# Questions on a minibinder for a Sphingomonas L,D-transpeptidase

The surface this binder covers is made of strands, loops and a short stretch of helix, with prolines, valines and aromatic rings lying among positively charged side chains. It belongs to an L,D-transpeptidase family protein from Sphingomonas. The binder is a helical minibinder of 92 residues.

Target sequence: MKRLLIACTAVALLSGCETSPGPYRDIAVAPPAPVIDNPLTTAAEREAAAKFGGTALRPGDYRILPAAAIPAKGEVKVLVSLRNQKTYVYKAGQLIAISTSSHGTADHPTDPGQFKILQKKPFHRSNKYSNAPMPHMQRLDKWGRAFHGGVVPGYPASHGCIRLPPKMAKALYGLTKVGDVVEIEA

Starting binder: MSLKELKEYYEELLEKAKKQKEFWKDFMERGEPTEEEKEFFEEFAPVITGRPNPNILEVIIADPETYMNSLNQAEEGLDILIEELEELLEKQ

Structure prediction before any mutation:
């Protein structure tokens, strides 16, 4: 639309611009988007595509293998992909579940890294953020960031916790124990 | 908070989610919200999402199906928790 163009250039000032007040940046030389190496997420997506026939999920969707296909013994490991807004669950080195998830907003980010489940509570309320319910809570750090059941709206919406669909949060809670590894990739 | 108090709290949230779904259906049929509905959406939507959003009504109007999906997720989660709490209380 003809009236739009000039306002768009002013808008494109452009978050993340670190530069002088002169005219807008030359967009013809925009840097490429950062390439992030997410090897765990890449592997998880490949295995999920093979096991579940694809990895496209609507917000709030999840897939779990039938109980007969889940190893009876073995360590549980959880992978969170912030970029994909998904959580992947392994048991005995096999991917057994994929879920949508909602992590922290830009002003309350969820930090990448390796964590362990420190505490589990089936019924918890956030002391910091509006007494929000945190069902099937699994704490990851000393600041109170955790997995818990909640609404997964299709975008990052928490204060740093990782929300899982309610049935998925309950299922994960039943699969994990304190000390299990959680990997969070950007 | 006791198990009974926690169950009562979740029952209150469930009632609010059901009311929000009723208001949402009525709003969708009319195509425009009443002032009471605007206030209720703004008060309650942060309870569902866990974070205040000053533009929540505009977001809801622009994508009503996504908000209804969020309400359905909330209702399902609260039903699960209330059932679990009822089972624990019966064992006491």

Every structure and binding effect described here is computed, and none is measured.

At the outset, the binder's fourth helix makes most of the contacts, running from target Pro59 and Val152 past target Lys167 to target Phe123. The first helix leans on target Phe123, Arg125 and Pro133, and the second offers a backbone hydrogen bond to target Arg163.

Each round makes replacements in the reference, meaning the best design so far, and is judged against it. Replacements are always in the binder, and target residues are marked as such.

## Round 1: R51D, Q73N and E84D

Q: Consider R51D, Q73N and E84D together. Do they raise, lower or preserve predicted binding?

A: They lower it. On the fourth helix, Gln73 lies against target Val151 and Val152 and hydrogen bonds to the latter's backbone. The shorter Asn73 meets target Val151 and Pro166 but loses that bond. Glu84 contacts target Phe123, His136 and Lys170, whereas Asp84 only grazes the histidine. The binder shifts, and Asp51, replacing an unengaged loop arginine, reaches target Tyr155 and Ala157. The losses seem to outweigh the gains, though no single replacement can be blamed.

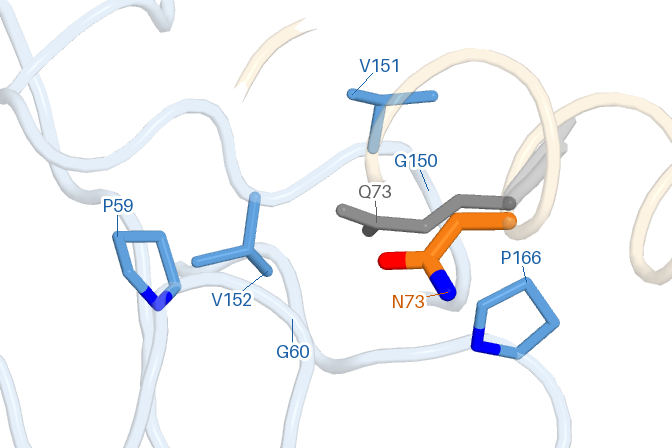
Q73N near target Pro59, Val151, Val152 and Pro166, with the old side chain gray, the new one orange and target residues blue. In every panel, a dashed line is a polar contact in that particular model; the text follows the consensus of the predictions, so the two can differ.

## Round 2: Q73R

Q: Tell me what Q73R does to modelled affinity.

A: It lowers it sharply, and the binder cannot be placed reliably. Glutamine's amide can bond to the backbone of target Val152 while its stem rests against the valines. Arginine is longer and charged, and probably fits that niche poorly.

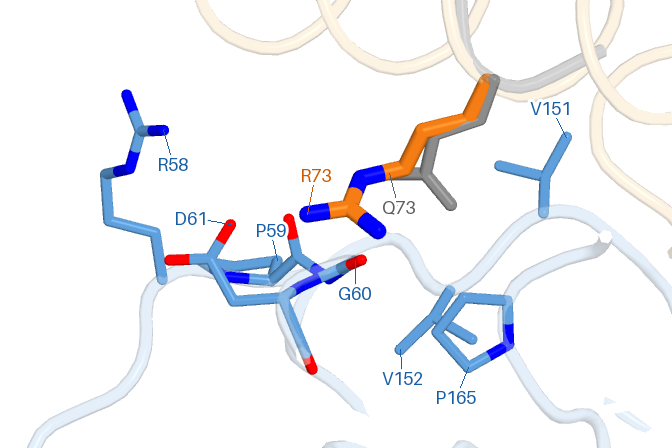
Q73R laid onto the reference pose, near target Pro59, Gly60, Val151 and Val152.

## Round 3: R51W, E76L and I80T

Q: Would the binder be expected to bind better or worse after R51W, E76L and I80T?

A: Far worse, with no dependable pose. On the fourth helix, leucine cannot keep Glu76's salt bridge to target Lys167, and threonine offers less nonpolar surface than Ile80 lays against target Pro166 and Lys167. Tryptophan adds a bulky ring to the loop. Any of these could contribute.

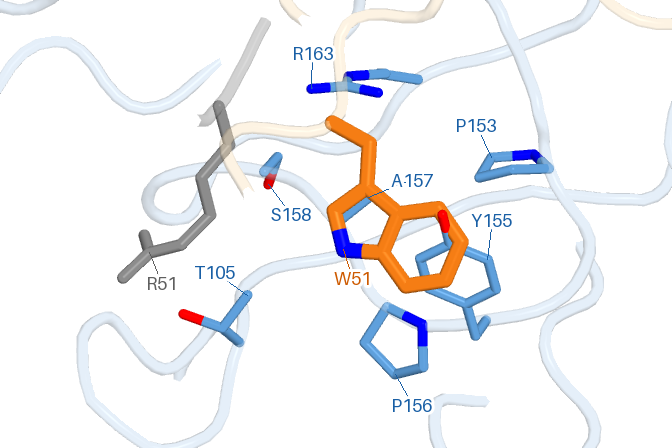
R51W laid onto the reference pose, near target Tyr155, Ala157 and Arg163.

## Round 4: A74S

Q: Consider A74S. Does it raise, lower or preserve predicted binding?

A: It lowers it greatly, leaving the pose uncertain. Ala74, on the fourth helix, only brushes target Val151, so the contacts do not explain so large a drop. A hydroxyl may be unwelcome beside valine, or serine may destabilize the helix.

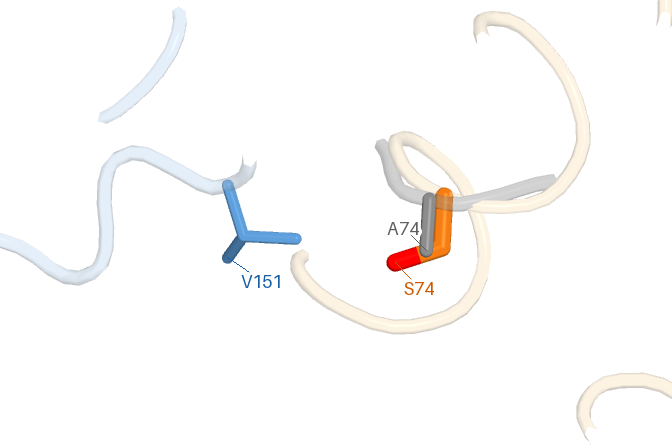
A74S laid onto the reference pose, beside target Val151.

## Round 5: I48E, Q73L and E76W

Q: Tell me what I48E, Q73L and E76W do to computed affinity.

A: They lower it steeply, and no trustworthy pose emerges. Leucine cannot supply Gln73's hydrogen bond, nor tryptophan Glu76's salt bridge. On the second helix, a charge arrives where Ile48 skims target Val151. The three effects cannot be separated.

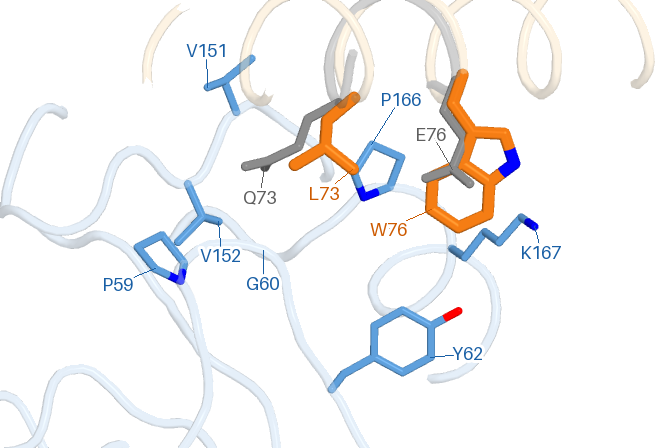
Q73L and E76W laid onto the reference pose, near target Val151, Val152 and Lys167.

## Round 6: E84D

Q: Would predicted binding be better or worse after E84D alone?

A: Neither, it should be similar, and the reference stays. Asp84 keeps the contact with target Phe123 and the salt bridge to target Lys170. It loses the hydrogen bond to target His136, which therefore looks dispensable here.

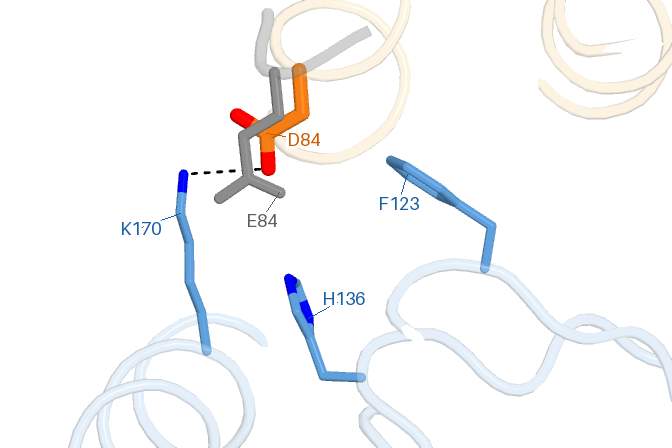
E84D among target Phe123, His136 and Lys170.

## Round 7: E76R

Q: Consider E76R. Does it raise, lower or preserve modelled binding?

A: It lowers it by a wide margin, with no reliable placement. Glu76 pairs with target Lys167, and arginine puts a like charge opposite that lysine. Repulsion and extra bulk are plausible causes, so this does not show that the salt bridge itself is required.

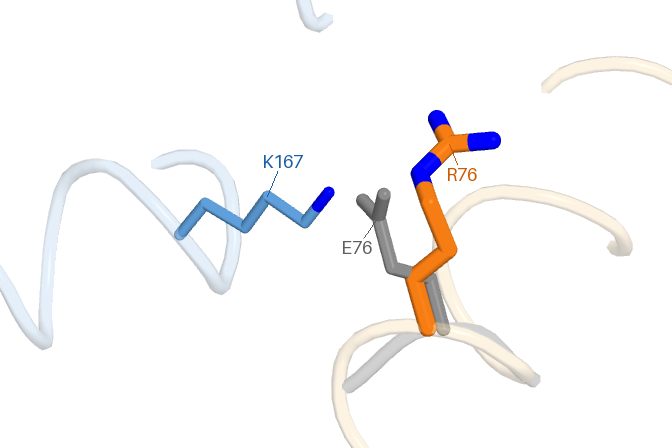
E76R laid onto the reference pose, beside target Lys167.

## Round 8: Y9H, N69M and Q73Y

Q: Tell me what Y9H, N69M and Q73Y do to predicted affinity.

A: They lower it severely, and the pose is in doubt. Asn69 and Gln73 hydrogen bond to the target backbone at Pro59 and Val152, respectively. Methionine lacks an amide, and tyrosine is probably too bulky to stand in for one. Histidine also shrinks the first-helix ring that lies against target Arg125. Each replacement's share is unknown.

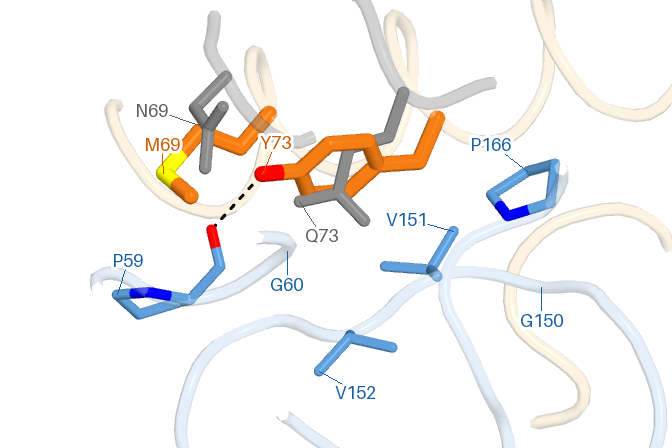
Q73Y and N69M near target Pro59, Gly60, Val151 and Val152.

## Round 9: M1L, I80Y and L85P

Q: Would the binder be predicted to bind better or worse after M1L, I80Y and L85P?

A: Worse. Tyr80 trades isoleucine's contacts with target Pro166 and Lys167 for packing and a hydrogen bond at target His136, while Glu84 loses its own bond to that histidine. Pro85 gives up target Phe123 and may distort the fourth helix. In the shifted pose, Val59 reaches target Tyr155, but the terminal Leu1 only grazes target Arg125 and Leu6 leaves it.

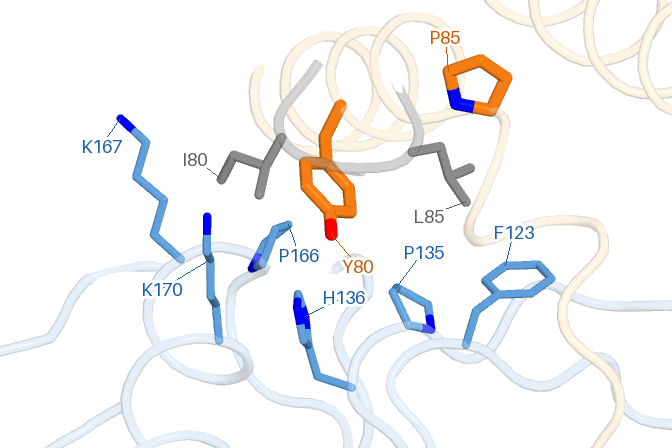
I80Y and L85P near target Phe123, His136, Pro166 and Lys167.

## Round 10: L3M

Q: Consider L3M. Does it raise, lower or preserve computed binding?

A: It preserves it, and the reference is unchanged. Leu3, on the first helix, hardly reaches target Phe123, and Met3 makes no lasting contact. Little seems to be at stake at this edge.

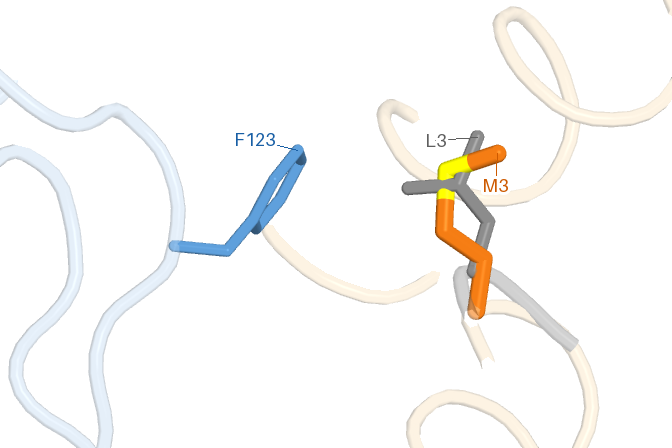
L3M beside target Phe123.

## Round 11: Q73S, E76G and L81I

Q: Tell me what Q73S, E76G and L81I do to expected affinity.

A: They lower it drastically, with no credible pose. Serine is probably too short for Gln73's bond to the target backbone, and glycine removes the side chain facing target Lys167. Isoleucine changes the shape that Leu81 presents to target Phe123 and Pro135. Together they may also weaken the fourth helix.

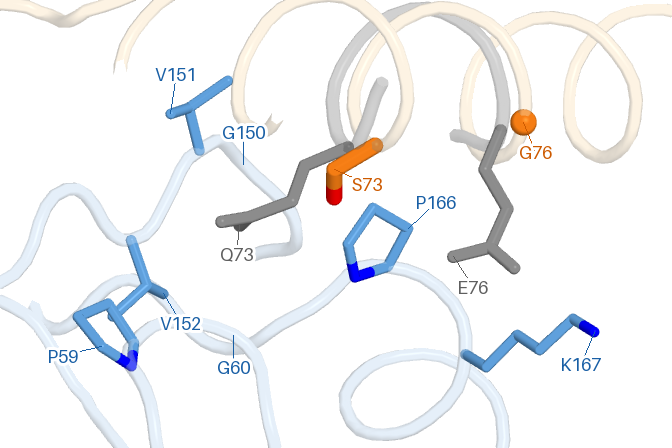
Q73S and E76G laid onto the reference pose, near target Val151, Val152 and Lys167.

## Round 12: T49G, R51D and E84D

Q: Would modelled binding be better or worse after T49G, R51D and E84D?

A: Neither, so the starting design remains the reference. Although the binder shifts, Gly49 on the second helix keeps threonine's backbone hydrogen bond to target Arg163, which needs no side chain. Asp51 gains packing and a hydrogen bond at target His159, and Asp84 retains target Phe123 and Lys170. Round 1 shares two of these replacements, which casts suspicion on Q73N there.

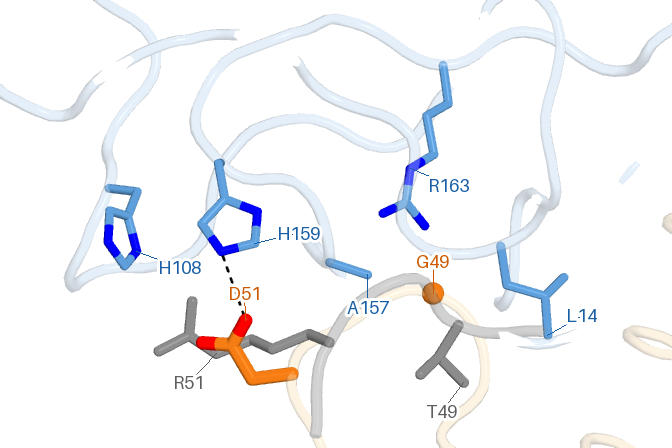
R51D and T49G near target Ala157, His159 and Arg163, with the old binder laid onto the new pose.

## Round 13: R51M

Q: Consider R51M. Does it raise, lower or preserve predicted binding?

A: It raises it, and this design becomes the reference. Arg51 has no steady partner, whereas Met51 settles against target Tyr155 and Ala157. As the binder moves, Gly50 adds a backbone hydrogen bond to target Arg163 and Leu6 leaves target Arg125. A flexible, nonpolar chain probably suits the ring and methyl group. Aspartate and tryptophan appear here only alongside other replacements, so neither gives a clean comparison.

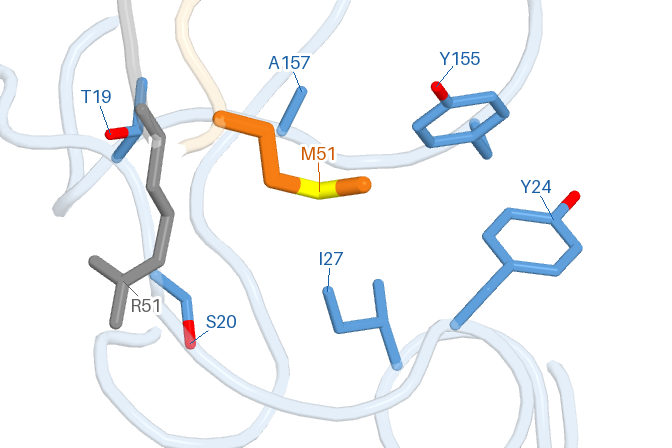
R51M near target Tyr24, Tyr155 and Ala157, with the old binder laid onto the new pose.

## Round 14: T49I, P52S and E76Q

Q: Tell me what T49I, P52S and E76Q do to modelled affinity.

A: They raise it, and all three join R51M in the reference. Ile49 keeps the backbone bond to target Arg163 and adds nonpolar contact with target Pro153. Gln76 gives up the salt bridge but lies against target Pro166 and Lys167, so a negative charge is not essential there. Loop position 52 has no steady contact before or after.

In the new pose, Tyr10 gains target Phe123 while Glu84 and Leu88 lose it, and Leu81 gains target Pro133. No one replacement can take the credit.

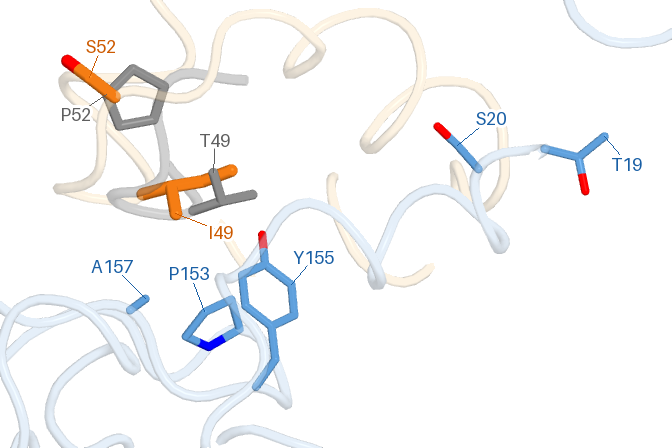
T49I and P52S near target Pro153, Tyr155 and Ala157.

## Round 15: V47I

Q: Would the binder be expected to bind better or worse after V47I?

A: Far worse. Neither side chain at this second-helix position holds the target, yet the pose moves. Ile49 slides from target Pro153 to Val151, Met51 loses target Ala157 and Tyr10 loses target Phe123, while Met1 and Tyr9 pick up target Arg125. The extra carbon may act indirectly, by disturbing the binder's own packing.

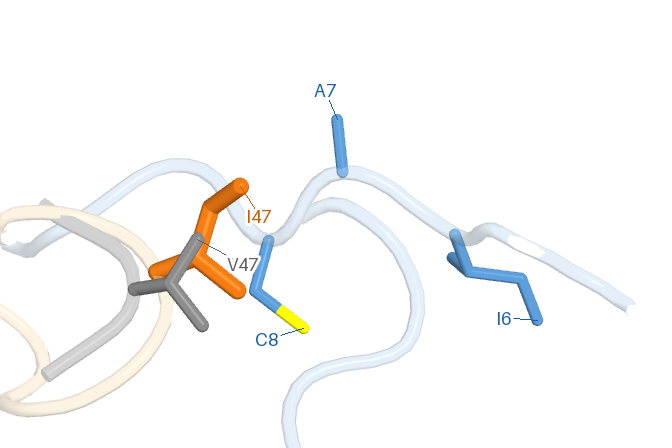
V47I near target Ile6, Ala7 and Cys8, with the old binder laid onto the new pose.

## Round 16: V59K

Q: Consider V59K. Does it raise, lower or preserve computed binding?

A: It raises it, and V59K enters the reference. Local contacts do not explain this: Val59, on the third helix, merely brushes target Tyr155, and Lys59 has no stable partner. The benefit may come from the shifted pose, in which Leu78 meets target Leu13, and Glu84 and Leu88 regain target Phe123 as Leu6 and Tyr10 leave it.

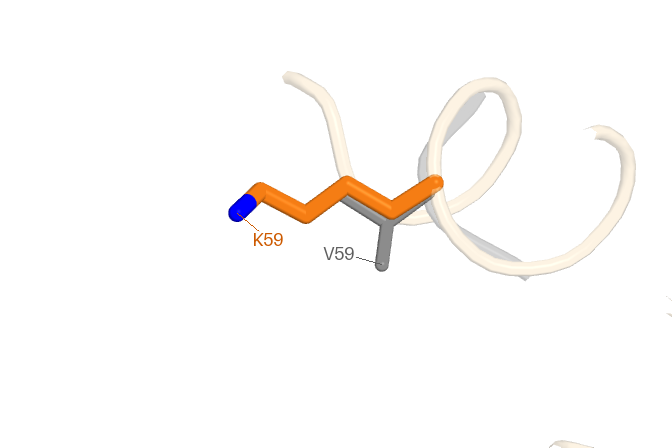
V59K with the old binder laid onto the new pose and no target residue near enough to draw.

## Round 17: M28K

Q: Tell me what M28K does to predicted affinity.

A: It lowers it, so Met28 stays. Neither residue at this first-helix position makes steady contact with the target. The binder nevertheless shifts, and Leu78 loses target Leu13 while Leu6 regains target Phe123. The new charge may alter how the helices sit together.

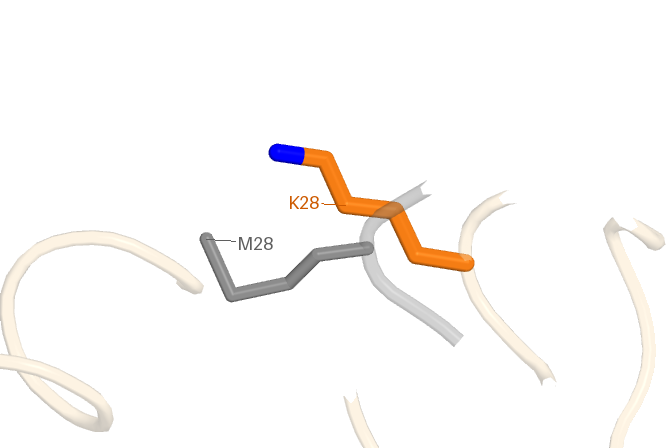
M28K with no target residue near enough to draw.

## Round 18: T66V

Q: Would modelled binding be better or worse after T66V?

A: Worse, so Thr66 stays. This fourth-helix threonine only skims target Pro153, whereas valine rests against target Tyr24. In the altered pose, Ile49 gains target Val151 but loses its backbone bond to target Arg163, and Leu78 leaves target Leu13. The new packing apparently fails to repay those losses.

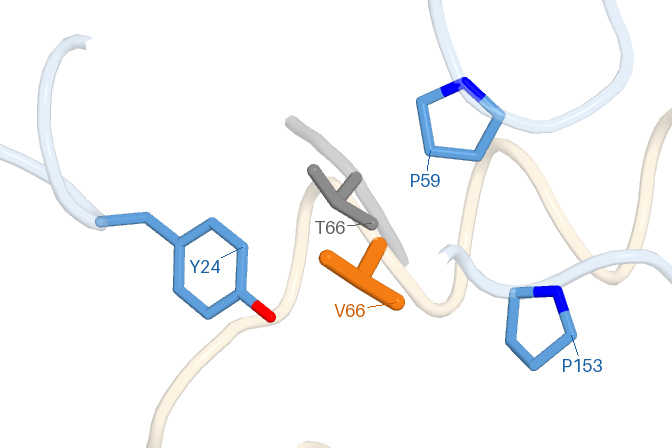
T66V near target Tyr24, Pro59 and Pro153.

## The design with T49I, R51M, P52S, V59K and E76Q

The best design overall comes from round 16. It is predicted to bind far better than the start, and its interface is modelled with confidence.

Final binder: MSLKELKEYYEELLEKAKKQKEFWKDFMERGEPTEEEKEFFEEFAPVIIGMSNPNILEKIIADPETYMNSLNQAEQGLDILIEELEELLEKQ

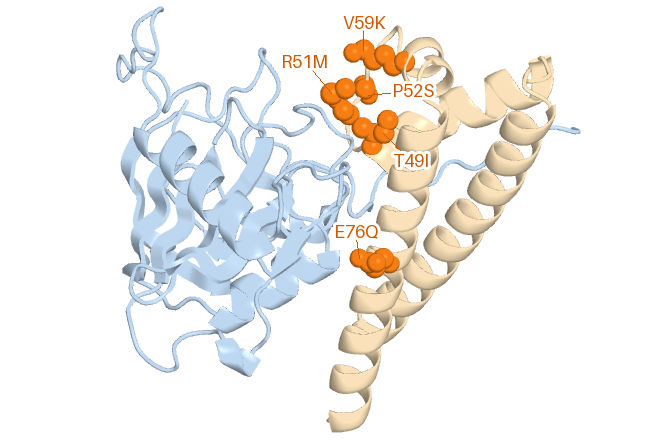
The whole final complex, with the target pale blue, the binder pale orange and side chains that differ from the start as orange spheres.

## What does this target want from a binder?

The predictions favor an interface carried by the fourth helix. Amides at Asn69 and Gln73 bond to the backbone of target Pro59, and Gln73 also bonds to that of target Val152. Nonpolar side chains follow: Leu78 on target Leu13, Ile80 on target Pro166 and Lys167, and Leu81, Leu85 and Leu88 around target Phe123. Position 76 accepts glutamine or glutamate facing target Lys167, and position 84 accepts either acid facing target Lys170.

They also favor a second patch, where nonpolar Ile49 and Met51 cover target Pro153, Tyr155 and Ala157 while the backbone at positions 49 and 50 holds target Arg163. The first helix adds Tyr10 on target Pro133 and Lys16 on target Ile6.

The predictions disfavor every tested design that replaces Gln73 or Ile80, although Ile80 is never changed alone, and they disfavor arginine opposite target Lys167. Positions with little target contact also deserve care: V59K improves predicted binding, while A74S, V47I, M28K and T66V each weaken it.